Interviewer: The target is a tail assembly chaperone from an unclassified member of Caudoviricetes, the tailed phages, and the chain shown may be only one domain of it. Its sequence is: MSLYKNFGTNAELESKGIELEYGLNDDGSVIKFTIARSAKSNKKYQKAMETTFKPYRRQMQLNTMPEETASRLMLEVFVTTILKGWENVQDEAGNDLAFNKDNAMKLLTDLPELFDDLQEKAGNVANFRDETLEEDAKN
The starting binder is a minibinder of 64 residues: SKEEERETEQAIRTLRTFIANLKDFIAESGGPDELVELIAILVPYFEAKLAATEERLARVRAAN

Structure prediction before any mutation:
């Protein structure tokens, strides 16, 4: 149905993710990240938001949650539900990093501008429509 | 230090992006009421964190 294509979102693309290119390593390999949308269409994100933050409801209401805890929880939800995979990501020494939670937590803690850019892309519905994917992935 | 200043500025941008995404999440129709209520608690909490970080930036800039 053309209305659903033009005014809806691609739910499978939002949950399985889109591939973003982030330039080249020194060896010429293309750095890629696959991200899902941070939206109600992403059931893992919904569940993780609930399970991660619900135990801290009282601390948030009283403003007693430590800043390091809040920052860690924000990143944990992202790396476990939005970040779906990567290719050709290397550590500071140039060794390939396997895609897993610990490596993603460290990478995005070390590279906060990268984390911010991925977060922004995951929040923008335009990135999850077929007609805009190729253009947005290059930015 | 100038490094501390840049790190604090980046923390502000990261928080702003996260808060904007939470607000967009709330604005979408549907979803479980309990989750929406939880996120409605998250927004003012992180806005308070943003404000505190902005105050920290002012102090770092004054010290540089």
């Amino acid at each position: 149905m053309s209305l659903y294509k033009n005014f809806g979102t691609n739910a499978e693309l939002e949950s399985k993710g889109i591939e973003l290119e982030y330039g080249l390593n020194d060896d010429g390999s293309v750095i890629k990240f696959t991200i899902a949308r941070s939206a109600k269409s992403n059931k893992k994100y919904q569940k993780a938001m609930e399970t991660t933050f619900k135990p801290y409801r009282r601390q948030m209401q009283l403003n007693t949650m430590p800043e390091e805890t809040a920052s860690r929880l924000m990143l944990e939800v992202f790396v476990t539900t939005i970040l779906k995979g990567w290719e050709n990501v290397q550590d500071e020494a140039g060794n390939d990093l396997a895609f897993n939670k610990d490596n993603a937590m460290k990478l995005l803690t070390d590279l906060p501008e990268l984390f911010d850019d991925l977060q922004e892309k995951a929040g923008n519905v335009a990135n999850f429509r077929d007609e805009t994917l190729e253009e947005d992935a290059k930015n | 230090s100038k490094e501390e200043e840049r790190e604090t500025e980046q923390a502000i941008r990261t928080l702003r992006t996260f808060i904007a995404n939470l607000k967009d999440f709330i604005a979408e129709s549907g979803g479980p009421d309990e989750l929406v209520e939880l996120i409605a608690i998250l927004v003012p909490y992180f806005e308070a964190k943003l404000a505190a970080t902005e105050e920290r930036l002012a102090r770092v800039r004054a010290a540089n």
What does the site look like?

Designer: It is mostly helical. The target's M49, F53, M60, A70, M74 and F115 offer greasy surface, with charged and polar residues around them: E50, K54, R57 and E67, then E113, D116 and E120. A loop carrying R37 and K40 lies at one edge. Two binder helices cover all this. Every structure and every outcome we discuss is computed by a model, not measured, so whether any design really binds is unknown.

Interviewer: Begin with E34H. E34 is on the binder's helix 2, near the target's E50 and K54. What does histidine do?

Designer: Predicted binding is essentially unchanged, so the starting design remains the running best. E34 pairs with the target's K54 but sits close to the like-charged E50. H34 gives up the K54 pair and hydrogen-bonds to E50 instead. Losing one attraction and one repulsion together may explain the even result.

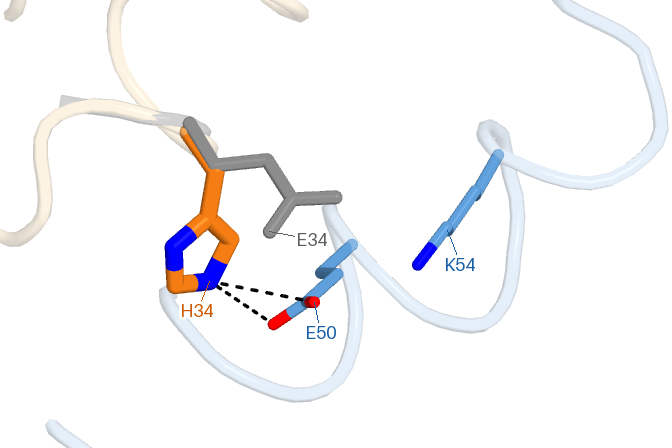
Close-up of E34H, with the old side chain in gray, the new one in orange, and the target's E50 and K54 in blue. The close-ups each come from a single predicted structure, whose polar contacts are dashed; the description keeps to bonds found in a majority of the models.

Interviewer: One position along is L35, which lies against the target's Q46 and E50. What about L35Q?

Designer: There is no real change in predicted binding, and the mutation isn't kept. Q35 stays against E50 and adds a hydrogen bond to it, but loses Q46. Elsewhere, the binder's E28 loses its hydrogen bonds with K40. The new polar contact probably offsets some of the lost greasy one.

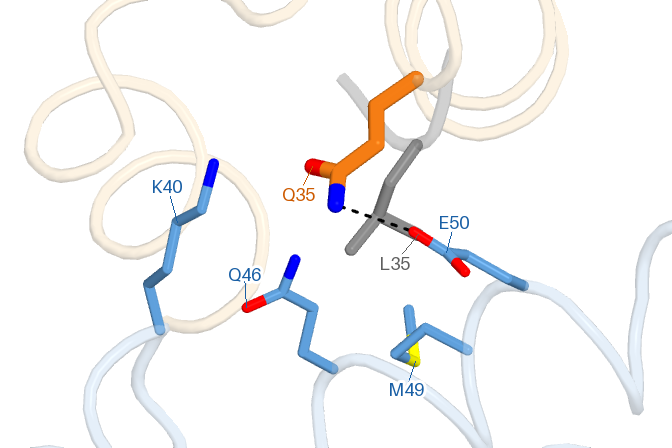
Close-up of L35Q, with the target's K40, Q46, M49 and E50.

Interviewer: Now helix 1. T14 touches the target's F115, and its backbone hydrogen-bonds to Q119. How does T14F fare?

Designer: Much weaker predicted binding, so it is dropped. F14 actually touches more of the target, reaching M74, F115, D116 and Q119, yet the binder's T17 loses its hydrogen bond to D116. My inference is that the space is too small for such a large side chain.

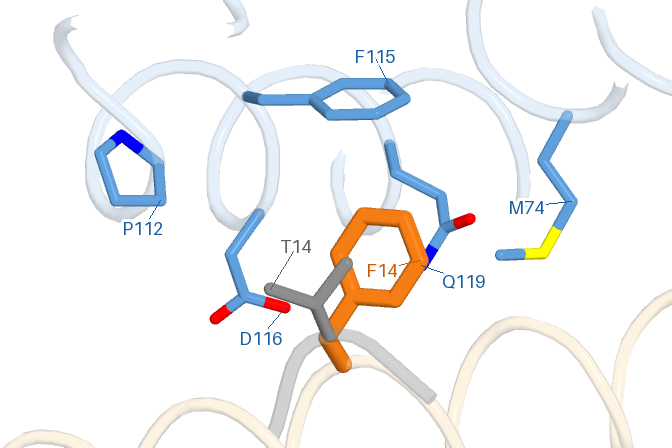
Close-up of T14F, with the target's M74, P112, F115, D116 and Q119.

Interviewer: L38 sits mid-helix 2, over the target's E50, F53 and K54. Does L38W help?

Designer: No, predicted binding is weaker, and leucine stays. W38 keeps those three contacts and adds R57, M60 and a hydrogen bond to the backbone of M49. But the binder's I41 loses R57 and M60, so the tryptophan is probably displacing a neighbour.

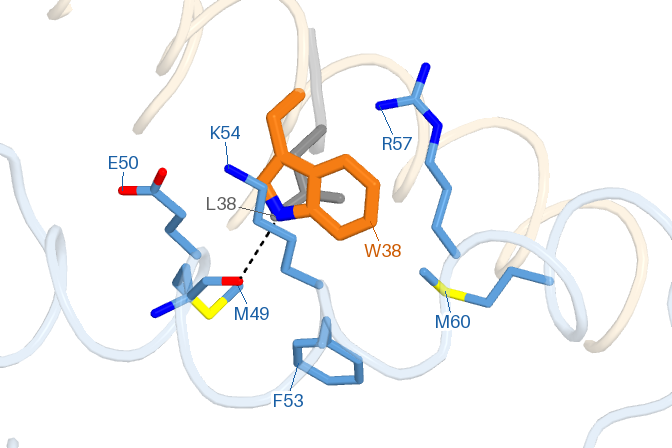
Close-up of L38W, with the target's M49, E50, F53, K54, R57 and M60.

Interviewer: F25, on helix 1, covers the target's A39, K40, Y45 and Q46. What happens with F25D?

Designer: Predicted binding is much weaker, and the running best is unchanged. D25 keeps only A39, and the binder's T17 and N21 lose hydrogen bonds too. A small charged side chain likely can't replace the broad aromatic surface of phenylalanine.

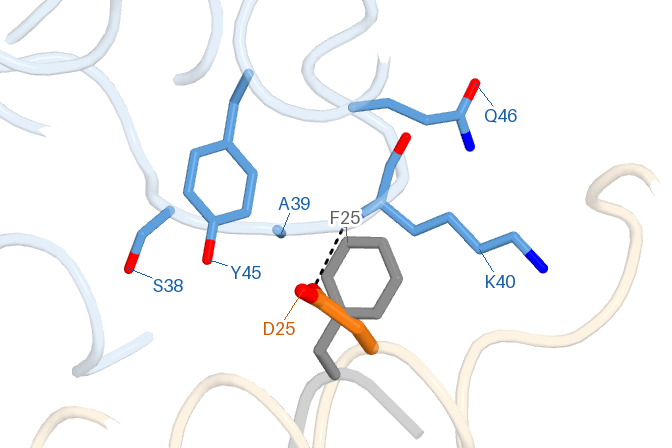
Close-up of F25D, with the target's S38, A39, K40, Y45 and Q46.

Interviewer: K49, on helix 2, forms a salt bridge with the target's E67. What does K49Q do?

Designer: Predicted binding is stronger, so K49Q is carried forward into the running best. That is surprising on contacts alone: the salt bridge goes, and Q49 only grazes E67. The contacts don't explain the gain.

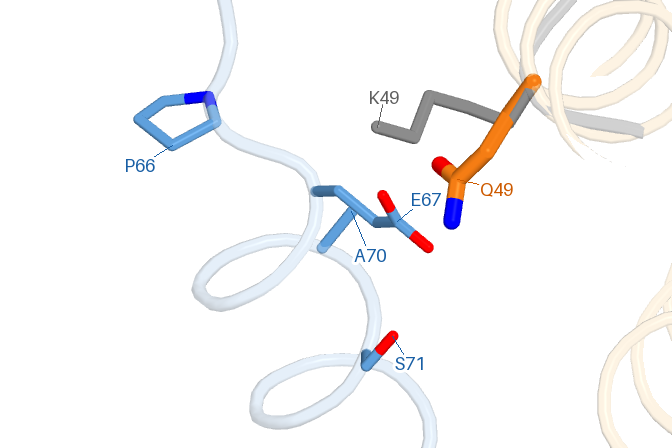
Close-up of K49Q, with the target's P66, E67, A70 and S71.

Interviewer: Back to L38, still touching the target's E50, F53 and K54. Does L38E differ from the tryptophan?

Designer: It does: predicted binding holds level, though that earns it no place in the running best. E38 loses F53 but forms a salt bridge with the target's R57, which may compensate. The backbone hydrogen bonds from the binder's F25 and E28 to K40 also disappear.

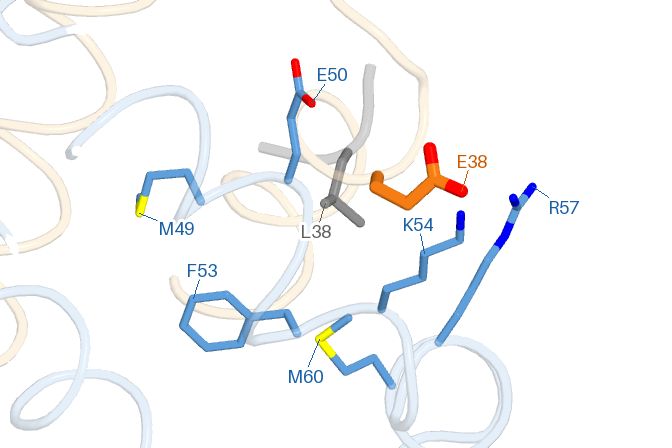
Close-up of L38E, with the target's M49, E50, F53, K54, R57 and M60.

Interviewer: T14 again, this time T14R, which puts a positive charge near the target's acidic D116 and E113.

Designer: Predicted binding is much weaker, and threonine stays. R14 keeps both the F115 contact and the backbone hydrogen bond to Q119, but T17 again loses its bond to D116. As with phenylalanine, size is the likely problem, and the charge doesn't rescue it.

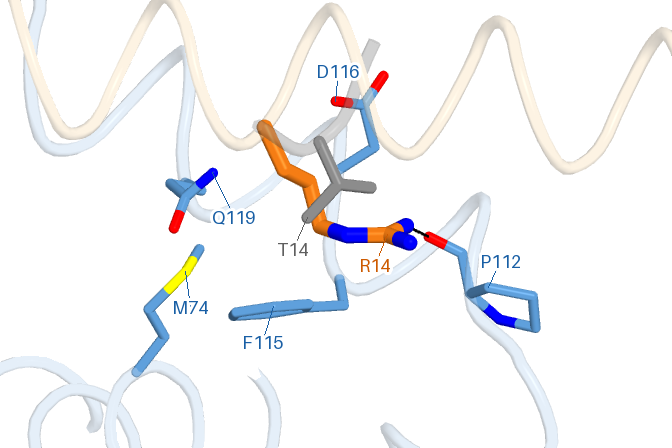
Close-up of T14R, with the target's M74, P112, F115, D116 and Q119.

Interviewer: I26 is on helix 1, just brushing the target's K40. What about I26L?

Designer: It makes no meaningful difference to predicted binding, and the running best stands. L26 brushes K40 just as lightly. Swapping one greasy side chain for another of equal size, at a spot with so little contact, would be expected to matter little.

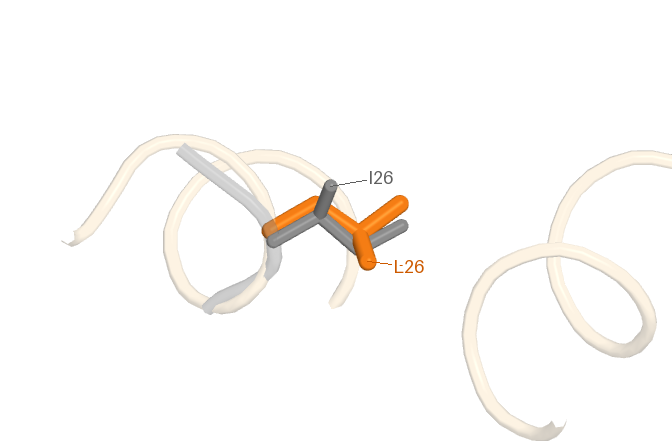
Close-up of I26L, with no target residue near enough to be drawn.

Interviewer: F18, on helix 1, rests on the target's M74 and Q119. F18A strips away the ring.

Designer: Yet predicted binding is about the same, and the mutation is not adopted. A18 only skims Q119, and three backbone hydrogen bonds vanish, from the binder's T14, F25 and E28. In return, D33 gains a salt bridge with K40, and L38 reaches R57 and M60. Those gains may balance the losses.

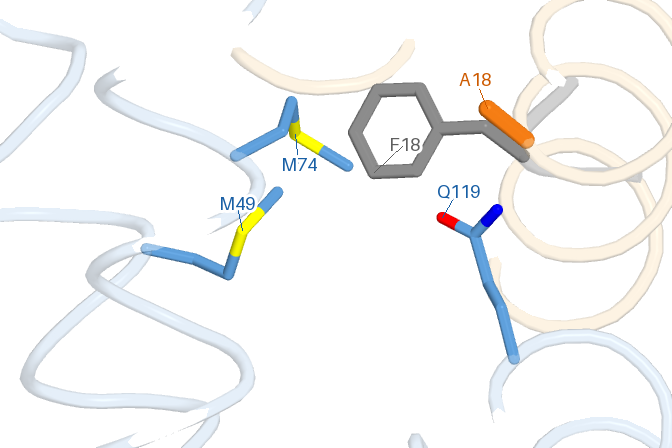
Close-up of F18A, with the target's M49, M74 and Q119.

Interviewer: L35 returns as L35F. In the running best, the leucine touches the target's Q46, M49 and E50.

Designer: Predicted binding is weaker, so leucine is retained. F35 touches the same three residues, but the binder's F25 and G30 lose backbone hydrogen bonds to K40, and I39 loses M49. The extra bulk probably disturbs its surroundings.

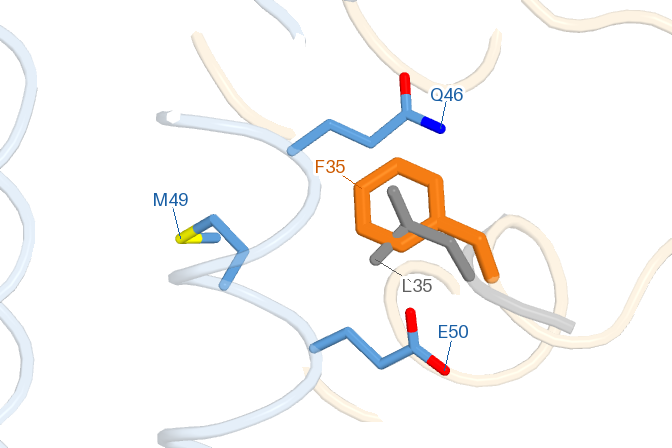
Close-up of L35F, with the target's Q46, M49 and E50.

Interviewer: L22 is on helix 1, with light contact to the target's Y45 and M49. Is L22I a neutral swap?

Designer: Not here: predicted binding is weaker, and the running best keeps L22. I22 sits more firmly on M49, but F25 and E28 lose their backbone hydrogen bonds to K40. Isoleucine is as greasy as leucine, so a difference in shape is the likelier cause.

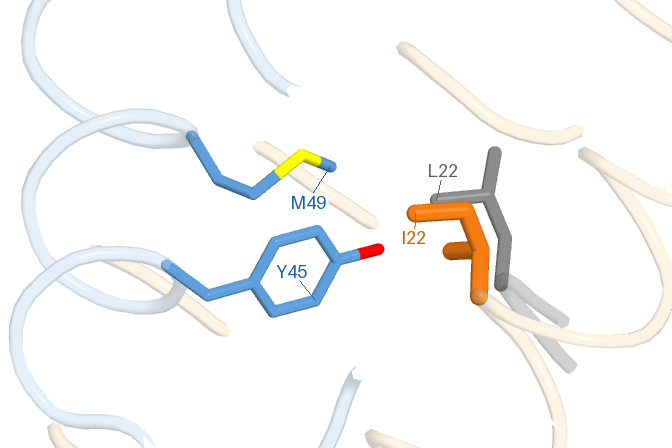
Close-up of L22I, with the target's Y45 and M49.

Interviewer: And L22R, with a long, charged side chain at the same place?

Designer: Weaker again in the predictions, and set aside. R22 lies against the target's M74, while the binder's T14 loses F115 and its backbone hydrogen bond to Q119. A charge beside methionine is a plausible cost, though it can't be the whole story, since isoleucine also falls short.

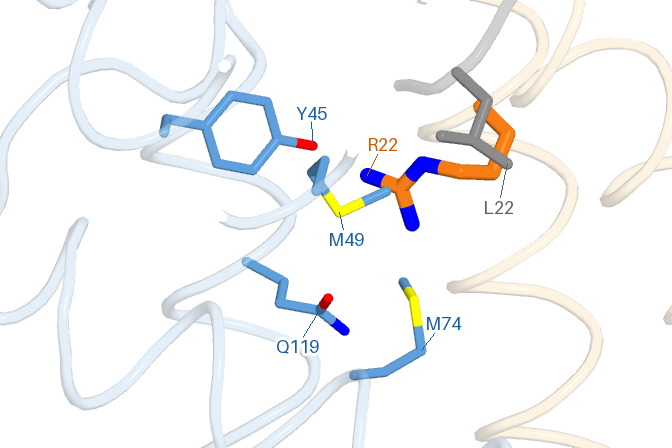
Close-up of L22R, with the target's Y45, M49, M74 and Q119.

Interviewer: F18 once more, over the target's M74 and Q119. F18L keeps it greasy but loses the aromatic ring.

Designer: Predicted binding barely moves, and F18 stays. L18 keeps M74 and gives up Q119, and the same three backbone hydrogen bonds go as with alanine. The binder's F46 picks up M74, which may help hold things even.

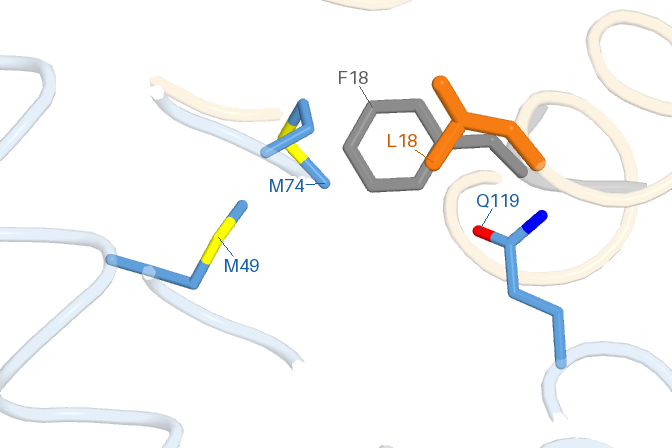
Close-up of F18L, with the target's M49, M74 and Q119.

Interviewer: T17, on helix 1, hydrogen-bonds to the target's D116 and lies along Q119 and E120. T17V removes the hydroxyl.

Designer: Predicted binding is stronger, and T17V joins K49Q in the running best. V17 can't make that hydrogen bond, but it rests on D116, Q119 and E120. The binder's Q10 and T14 now hydrogen-bond to D116, and R13 pairs with E113. These neighbours may more than replace what threonine gave.

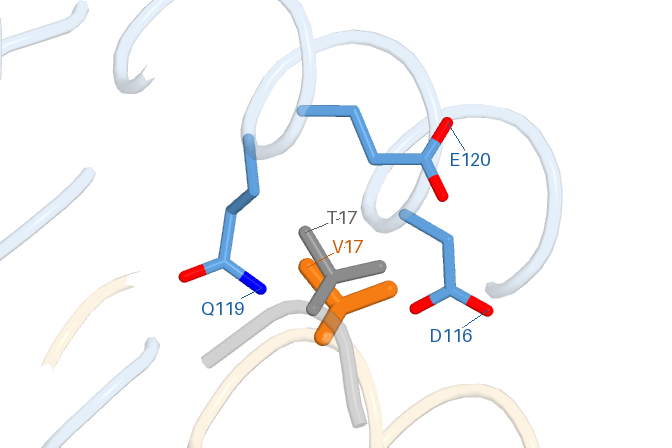
Close-up of T17V, with the target's D116, Q119 and E120.

Interviewer: In this new running best, F18 touches the target's S71, M74, F115 and Q119. Does F18M hold on to them?

Designer: Predicted binding is much the same, so nothing is carried forward. M18 keeps only M74, and the binder's L22 and Q49 each lose a contact. The contacts alone would suggest a loss, and they don't say why none appears.

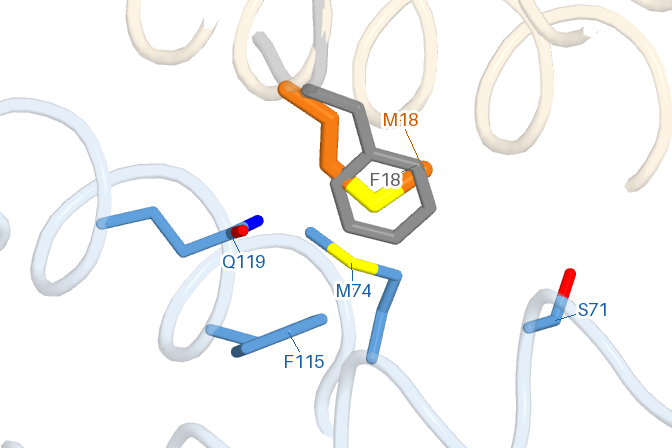
Close-up of F18M, with the target's S71, M74, F115 and Q119.

Interviewer: P44 is on helix 2 with no steady contact to the target. Can P44E matter?

Designer: It does: predicted binding is stronger, and P44E enters the running best. E44 has no steady contact either, and a few contacts elsewhere are lost, so the interface doesn't explain it. Proline fits poorly within a helix and glutamate fits well, so a steadier helix 2 is a reasonable guess.

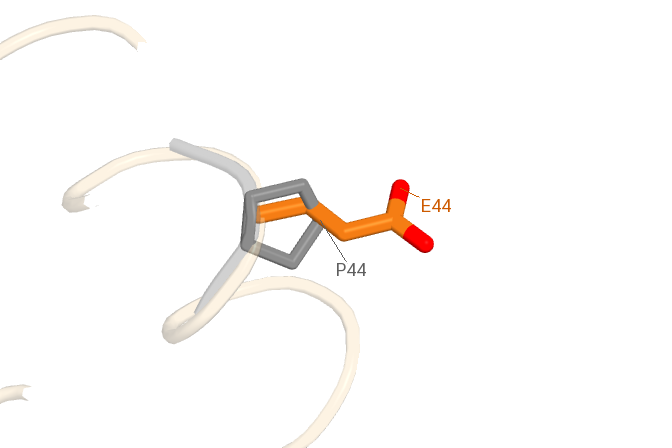
Close-up of P44E, with no target residue near enough to be drawn.

Interviewer: Lastly, I41A. I41 is on helix 2, against the target's R57, M60 and Q61.

Designer: Predicted binding is about equal, and isoleucine stays. A41 merely grazes M60. Much greasy contact is lost without a visible penalty, and the contacts don't show what makes up for it.

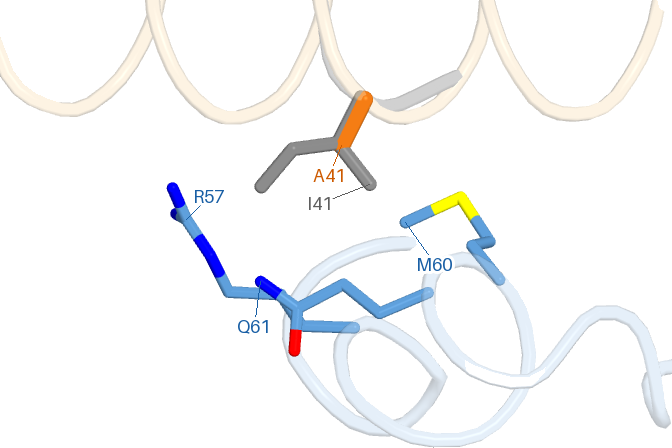
Close-up of I41A, with the target's R57, M60 and Q61.

Interviewer: So which design finishes best?

Designer: The one combining K49Q, T17V and P44E, with much stronger predicted binding than the starting design. Its sequence is: SKEEERETEQAIRTLRVFIANLKDFIAESGGPDELVELIAILVEYFEAQLAATEERLARVRAAN

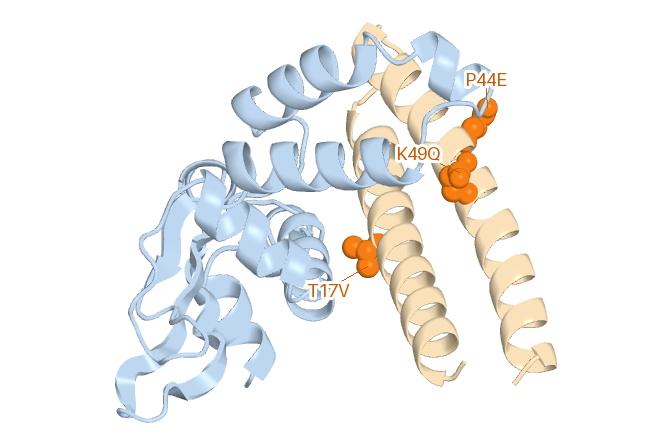
The whole final complex, with the target in pale blue, the binder in pale orange, and the side chains that differ from the start as orange spheres.

Interviewer: What does this target want from a binder?

Designer: The predictions favor a broad aromatic at 25, over the target's A39, K40, Y45 and Q46; aspartate there costs a great deal. They favor a small side chain at 14, near F115, D116 and Q119, since both large replacements do badly. At 17, valine beats threonine beside D116 and E120. Leucine is the best choice tried at 22, ahead of isoleucine and arginine.

On helix 2, positions 35 and 38 accept either leucine or a polar side chain that can engage E50 or R57, but larger aromatics there are disfavored. At 49, uncharged glutamine beats lysine, even without the salt bridge to E67, so a charge pair isn't automatically worth having. At 44, away from the target, glutamate beats proline.

Some positions are forgiving. F18 tolerates alanine, leucine and methionine, and I41 tolerates alanine, despite the contacts they lose. L42, Y45 and F46 also cover the target's greasy patch around F53, M60, A70 and M74, but no mutation tests them. The main thing to avoid is judging a mutation by the number of contacts it adds: T14F and L38W both touch more of the target, and both are predicted to bind more weakly.